Scientist: How does a small helical protein grip a surface where exposed aromatic rings and a methionine lie among acidic and basic side chains? It has to cover the greasy patches without stranding the charges. That is the problem for a 72-residue minibinder against this DUF4136 domain-containing protein.

The target is: MKRLYLHNFKLVASLLLLAAGCSYYSFSGALPAHLKTVAVPLFGNDEQRTLIYGVEESLTDAVIEGFVKDGNLKVVDRTRADSMVSGRIVEIREEPFTYTADEQAKQWKVRIFVEAAYEDVKKKETRWEEKLLEGWGVYEVVTGDPDERQKGVDAAIAMLVEEIVDRTVAGW

The starting binder is: MSEEDAERLRELKREFQRSGGKEEYAREIIELALRMAEDLPPGERRRFLKRSKKNPKKYAMQFYDKYVERNE

Computed backbone of the complex, before any changes:
Amino acid sequence: MKRLYLHNFKLVASLLLLAAGCSYYSFSGALPAHLKTVAVPLFGNDEQRTLIYGVEESLTDAVIEGFVKDGNLKVVDRTRADSMVSGRIVEIREEPFTYTADEQAKQWKVRIFVEAAYEDVKKKETRWEEKLLEGWGVYEVVTGDPDERQKGVDAAIAMLVEEIVDRTVAGW
Amino acid sequence: MSEEDAERLRELKREFQRSGGKEEYAREIIELALRMAEDLPPGERRRFLKRSKKNPKKYAMQFYDKYVERNE
């Protein structure tokens, strides 16, 4: 037990907490039979310093499409759902990622931090929760081209969707 | 993770950044990460292996952010 703090067992424990939260090893990797549908209400957005217009709507739509593509849960409106994925954007950061030989930024990294949870609505039970789930993307430095920044945002959203859907349906 | 391993990962991260993102540094991070990942749950380890083959740069940096940056 005590070696958990010092070495790889601490890393494994941290991984489990980061990837699956406190309930990671209680998952069997299968949804209960009564969970057939999911609602995904609009994600909140607490970010106040970095403006990416419509990012919470983009994230919400991408999560919905992620569940549709996955196929294990049918997406329905909130009033009829067996379960619910909800959350909010907590913070968005941008920082240099790679540099040219002249020490100028070559690529930037967009990091999107989200609080998210998956709830069994009928049992009023949280099946998983992450207080700080991160997705990130990289874009090339091109002066005055918003399409490049959006590529970074889209990649960050895709990473978040993969984590959210995977934790919900596979129990990792 | 040992202090020696963490320092090596920091060095590799810096070289990756200075080089403009050369894949060779990302692959070195992955190799070191795999030695450290033996204690991961089998499913998580298998997922990391698969992902890092498909996109070494992305998943090397994701590993760094999760296990070096967040533990400092």

Colleague: All structures and outcomes here come from a structural model, so they are plausible predictions that no measurement has verified. The starting binder, our first baseline, has no reliable placement on the target.

Scientist: What does p.Gln17Leu do, in the binder's first helix?

Colleague: It is predicted to weaken binding. Leucine gives up a hydrogen-bonding amide, but neither version docks convincingly, so no contact explains the result.

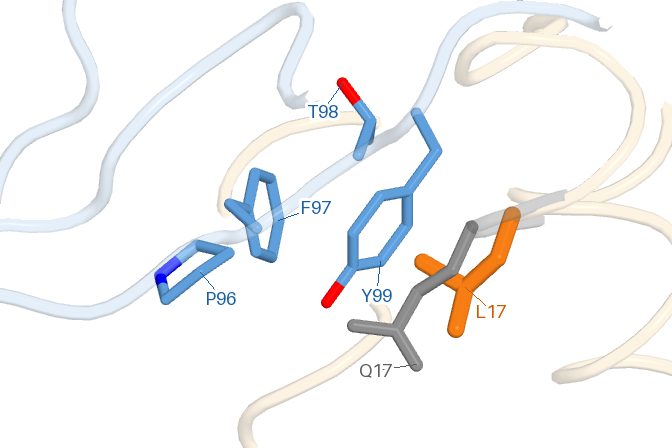
p.Gln17Leu near target Pro96, Phe97, Thr98 and Tyr99, with the old side chain gray, the new one orange and the target's residues blue. In every panel, a dashed line is a polar contact in that particular model; a bond that most other predictions lack is treated as absent in the text.

Scientist: And p.Tyr67Ile, in the fourth helix?

Colleague: Predicted affinity decreases. A branched aliphatic group replaces an aromatic ring, but with the placement still uncertain, the cause is unclear.

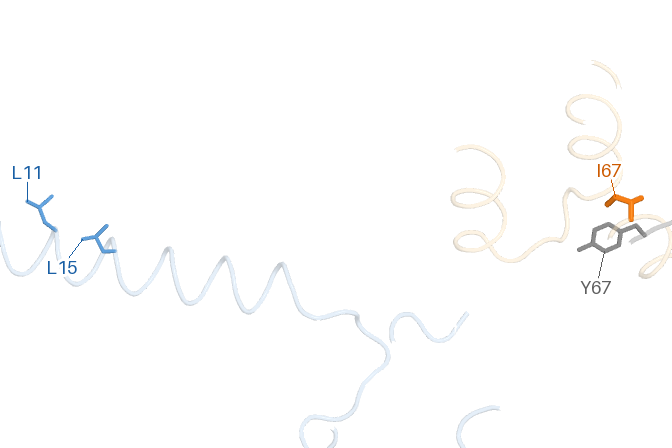
p.Tyr67Ile with target Leu11 and Leu15.

Scientist: Suppose p.Gln17Tyr comes with p.Lys58Leu, in helix four.

Colleague: That candidate is predicted to bind worse. Both side chains become more hydrophobic, and still no definite interface emerges. We keep the starting sequence.

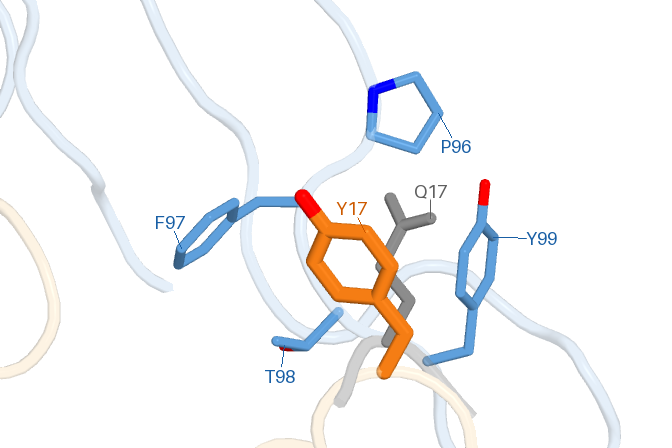
p.Gln17Tyr with target Pro96, Phe97, Thr98 and Tyr99.

Scientist: What about p.Asp39Gln in helix two, with p.Lys50Ile in helix three?

Colleague: The pair is predicted to strengthen binding and becomes the baseline. The binder now has a credible placement, with Ile50 against target Trp172 and Gln39 making no lasting contact. An uncharged, greasy side chain plausibly suits that indole ring, though neither mutation can be credited alone.

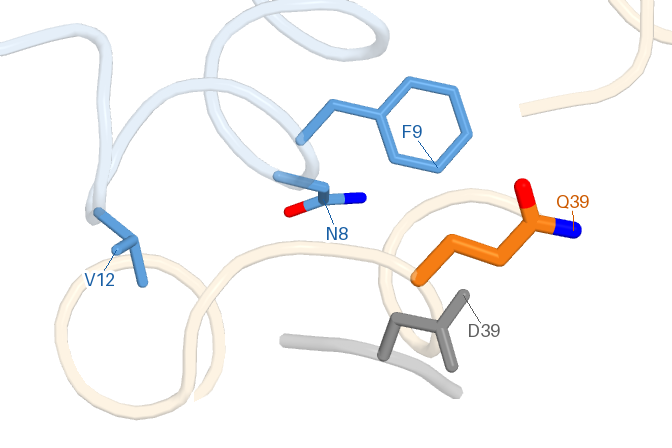
p.Asp39Gln with target Asn8, Phe9 and Val12.

Scientist: How does p.Leu40Tyr, in a loop, fare with p.Lys58Ile?

Colleague: Predicted affinity decreases sharply, and the docking becomes unreliable again. In the baseline, Leu40 has no consistent target contact, while Lys58 lies against target Trp136 and Met159. Isoleucine may lack the reach of lysine's long, flexible chain, but the new tyrosine could also be responsible.

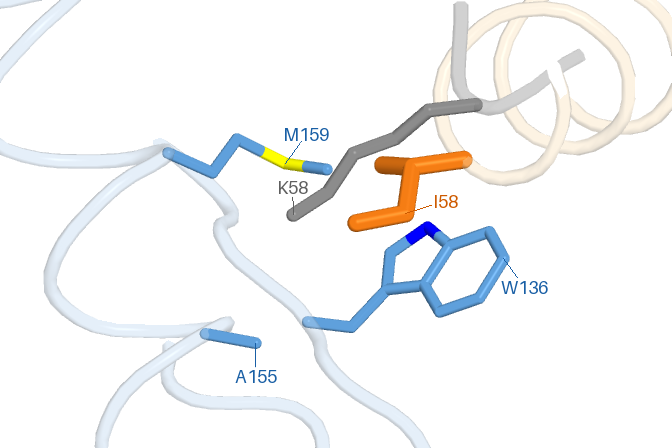
p.Lys58Ile with target Trp136, Ala155 and Met159.

Scientist: And p.Gln39Glu with p.Met61Leu, in helix four?

Colleague: Predicted binding is essentially unchanged, so the baseline stays. Position 39 remains uninvolved. Met61 touches target Phe97 and Trp136, whereas leucine keeps only Phe97. The binder shifts, bringing Tyr59 onto Trp136 and pairing Arg47 with target Glu163. Its Arg51 swaps a salt bridge to target Asp166 for one to Glu162 and leaves Glu163, while Lys58 leaves Met159. Gains and losses may cancel.

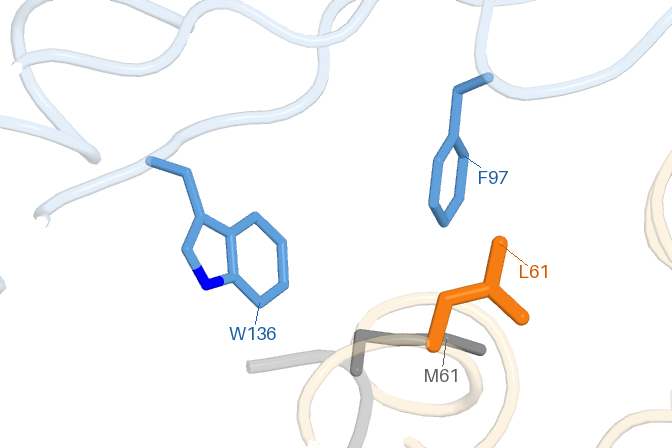
p.Met61Leu with target Phe97 and Trp136.

Scientist: What happens with p.Gly20Ile, in the loop after helix one?

Colleague: It is predicted to destabilize the complex severely. Gly20 uses its backbone to hydrogen-bond with the backbone of target Tyr99 and with target Lys106. With isoleucine, no dependable arrangement remains. Glycine probably allows a close approach or a backbone bend that a branched residue cannot.

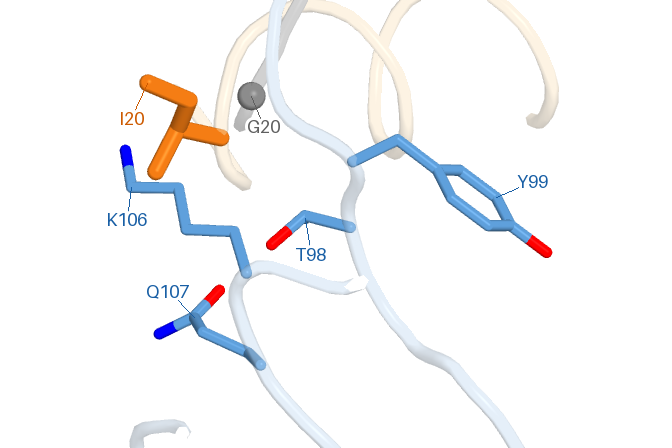
p.Gly20Ile, overlaid on the baseline's position, with target Thr98, Tyr99, Lys106 and Gln107.

Scientist: What of p.Asp5Leu, early in helix one?

Colleague: Predicted affinity increases greatly, and Leu5 is carried forward. Neither side chain holds on to the target. Elsewhere, binder Gln62 gains a hydrogen bond to target Trp136, and binder Asp65 settles against target Glu134. Leucine favors helices more than aspartate does and might steady the fold, but no direct contact accounts for the effect.

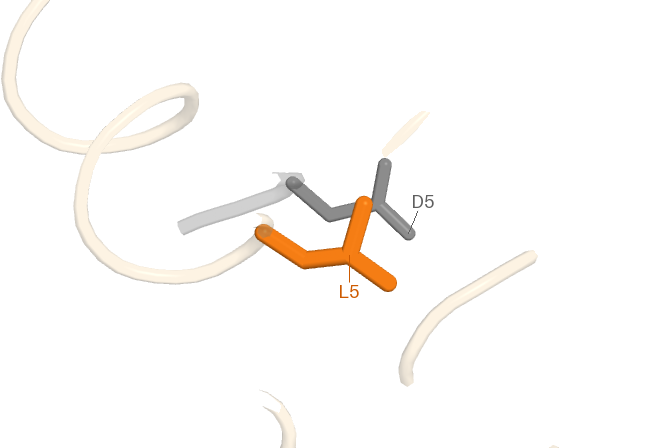
p.Asp5Leu, with no target residue close enough to draw.

Scientist: Does p.Lys54Arg, in helix three, make a difference?

Colleague: The candidate is predicted to bind about as well as the baseline, which we keep. Lys54 only grazes target Glu162, while arginine forms salt bridges with both Glu162 and Asp166. Such ion pairs may merely repay the cost of shedding water and immobilizing a flexible chain.

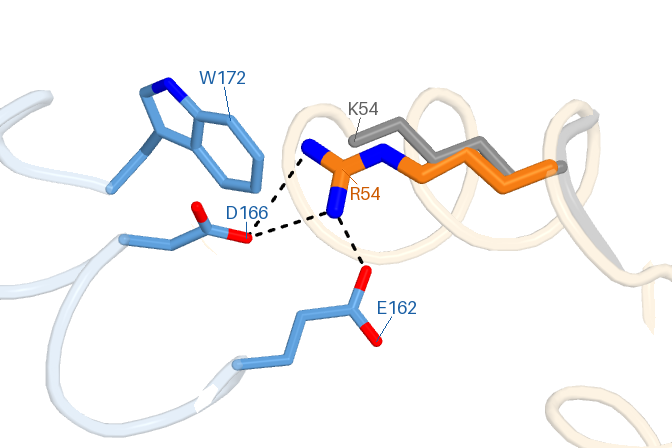
p.Lys54Arg with target Glu162, Asp166 and Trp172.

Scientist: And p.Arg47Asn, in the same helix?

Colleague: It is predicted to weaken binding substantially. Arg47 rests against target Arg167 and Trp172, despite sharing a positive charge with the former. Asparagine keeps only the tryptophan contact. Arginine's length and flat guanidinium group seem to be worth more than the repulsion costs.

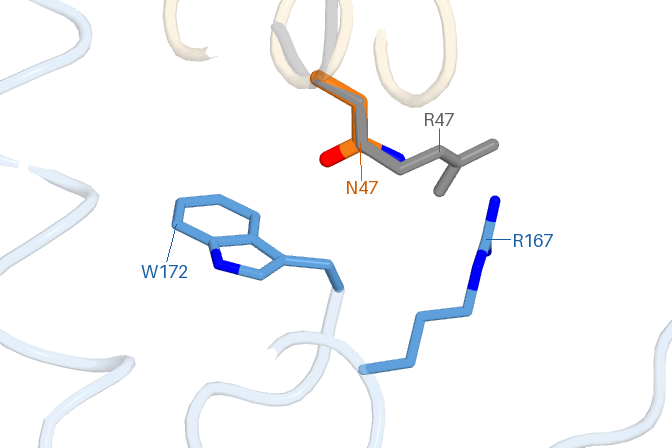
p.Arg47Asn with target Arg167 and Trp172, the old binder overlaid on the new arrangement.

Scientist: Take p.Phe16Val in helix one together with p.Arg46Val in helix three.

Colleague: That combination is predicted to bind far worse, and its placement becomes uncertain. Phe16 normally covers target Phe97 and Thr98, while Arg46 has no regular partner on the target. Losing the ring is a reasonable suspect, but valine is also a poor helix former at either position.

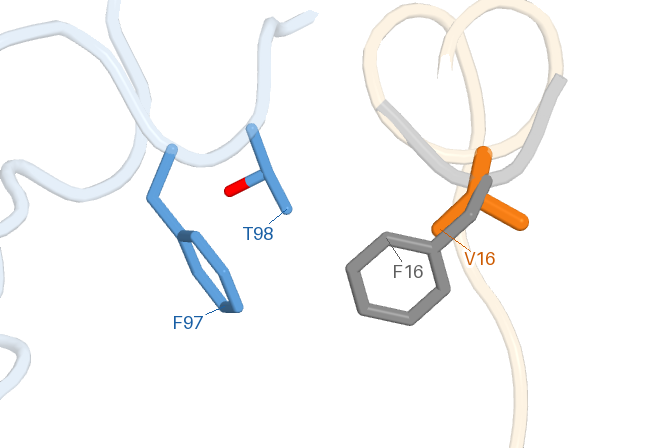
p.Phe16Val, overlaid on the baseline's position, with target Phe97 and Thr98.

Scientist: What does p.Gln62His do, in helix four?

Colleague: It is predicted to stabilize the complex, giving a new baseline. Glutamine hydrogen-bonds to target Trp136 and the backbone of Glu134, and touches Met159. Histidine gives up the backbone bond but keeps the one to Trp136, and it nestles against all three residues. Binder Lys58 also gains a hydrogen bond to the Trp136 backbone. A flat, polar ring seems well suited to a spot that offers both packing and hydrogen bonding.

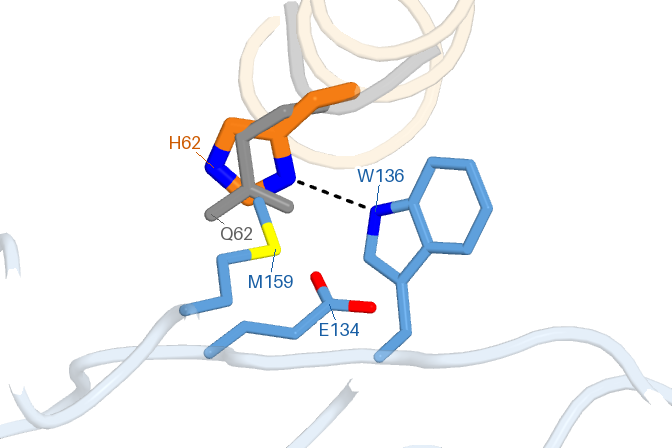
p.Gln62His with target Glu134, Trp136 and Met159.

Scientist: Further along that helix, how about p.Asp65Met with p.Glu69Asp?

Colleague: Predicted affinity decreases steeply. Asp65 forms salt bridges with target Lys109 and Arg111 while lying against the like-charged Glu134. Glu69 also pairs with Arg111, close to target Glu95. After the mutations, Met65 touches Trp136 instead and Asp69 has no persistent contact. Binder Met61 gains contact with target Phe97, but Arg51 leaves Trp172 and His62 leaves Glu134. The added greasy contacts apparently cannot replace the ion pairs.

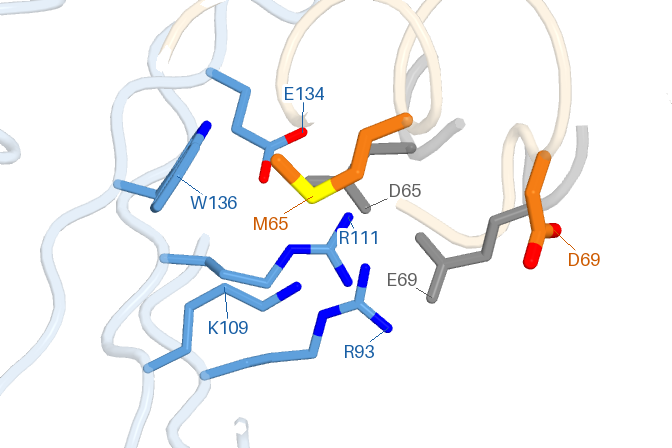
p.Asp65Met and p.Glu69Asp with target Arg93, Lys109, Arg111, Glu134 and Trp136.

Scientist: And p.Arg47Gln with p.Lys58Glu?

Colleague: They are predicted to destabilize the complex greatly, leaving no trustworthy docking. In the baseline, Arg47 lies against target Arg167 and Trp172 and hydrogen-bonds to the Trp172 backbone. Lys58 bonds to the backbone of target Trp136 and lies along Trp136 and Met159. Both replacements are shorter, and glutamate cannot donate lysine's side-chain hydrogen bond. Either loss could matter.

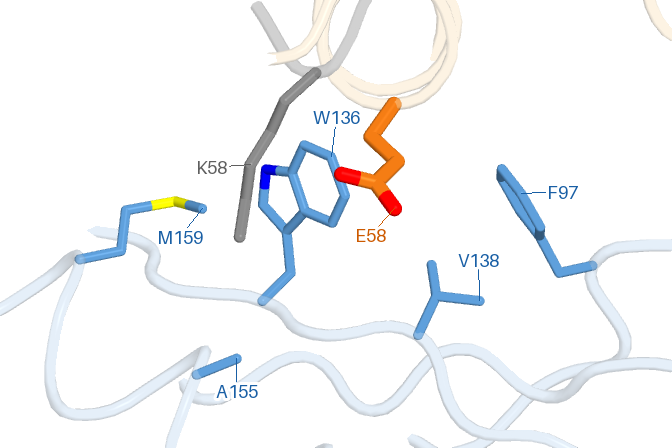
p.Lys58Glu with target Phe97, Trp136, Val138, Ala155 and Met159.

Scientist: What about p.Glu69Asp alone?

Colleague: It is predicted to bind worse, so Glu69 stays. Aspartate keeps the salt bridge to target Arg111 and avoids Glu95, but binder Arg70 now sits near the like-charged Arg111. Glutamate's extra methylene may give better geometry. The predicted loss is smaller than with both mutations, suggesting that replacing Asp65 adds a penalty of its own.

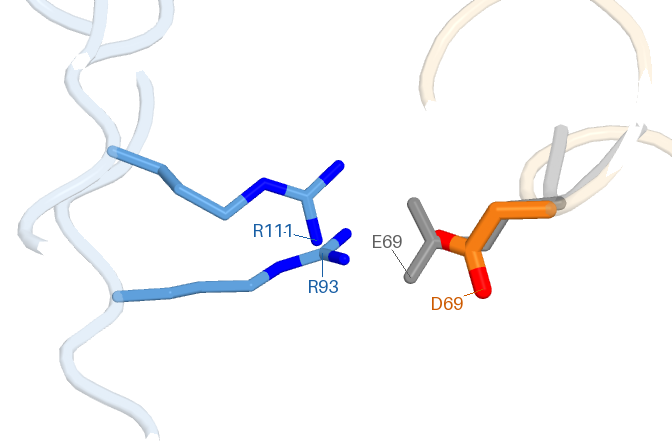
p.Glu69Asp with target Arg93 and Arg111.

Scientist: Which design comes out best overall?

Colleague: The one carrying p.Asp5Leu, p.Asp39Gln, p.Lys50Ile and p.Gln62His. It is predicted to bind far better than the start, with a confidently modelled interface.

Its sequence is: MSEELAERLRELKREFQRSGGKEEYAREIIELALRMAEQLPPGERRRFLIRSKKNPKKYAMHFYDKYVERNE

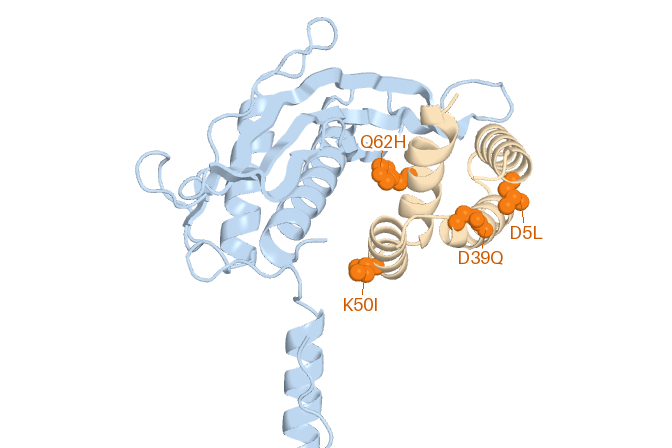
The final complex, with the target pale blue, the binder pale orange and the side chains that differ from the start as orange spheres.

Scientist: So what does this target want from a binder?

Colleague: The predictions favor covering its aromatic patches while satisfying nearby polar groups. Along target Phe97 to Tyr99, that means the binder's aromatic Phe16, hydrogen bonding from Gln17, and a glycine at 20. Target Trp172 takes hydrophobic Ile50 and the long Arg47 and Arg51, with Arg51 also pairing with target Glu162, Glu163 and Asp166. Around target Trp136 and Met159 sit the binder's Lys58, Tyr59, Met61 and the polar ring of His62. Target Lys109 and Arg111 call for acids, Asp65 and the longer Glu69. Away from the interface, leucine is favored over aspartate at binder position 5.

The predictions argue against bulk at binder position 20, shorter side chains at 47 or 69, and removing the acid at 65. Replacing Phe16 or Lys58 looks risky too, though that evidence comes only from paired mutations. Extra salt bridges, as at position 54, need not raise predicted affinity.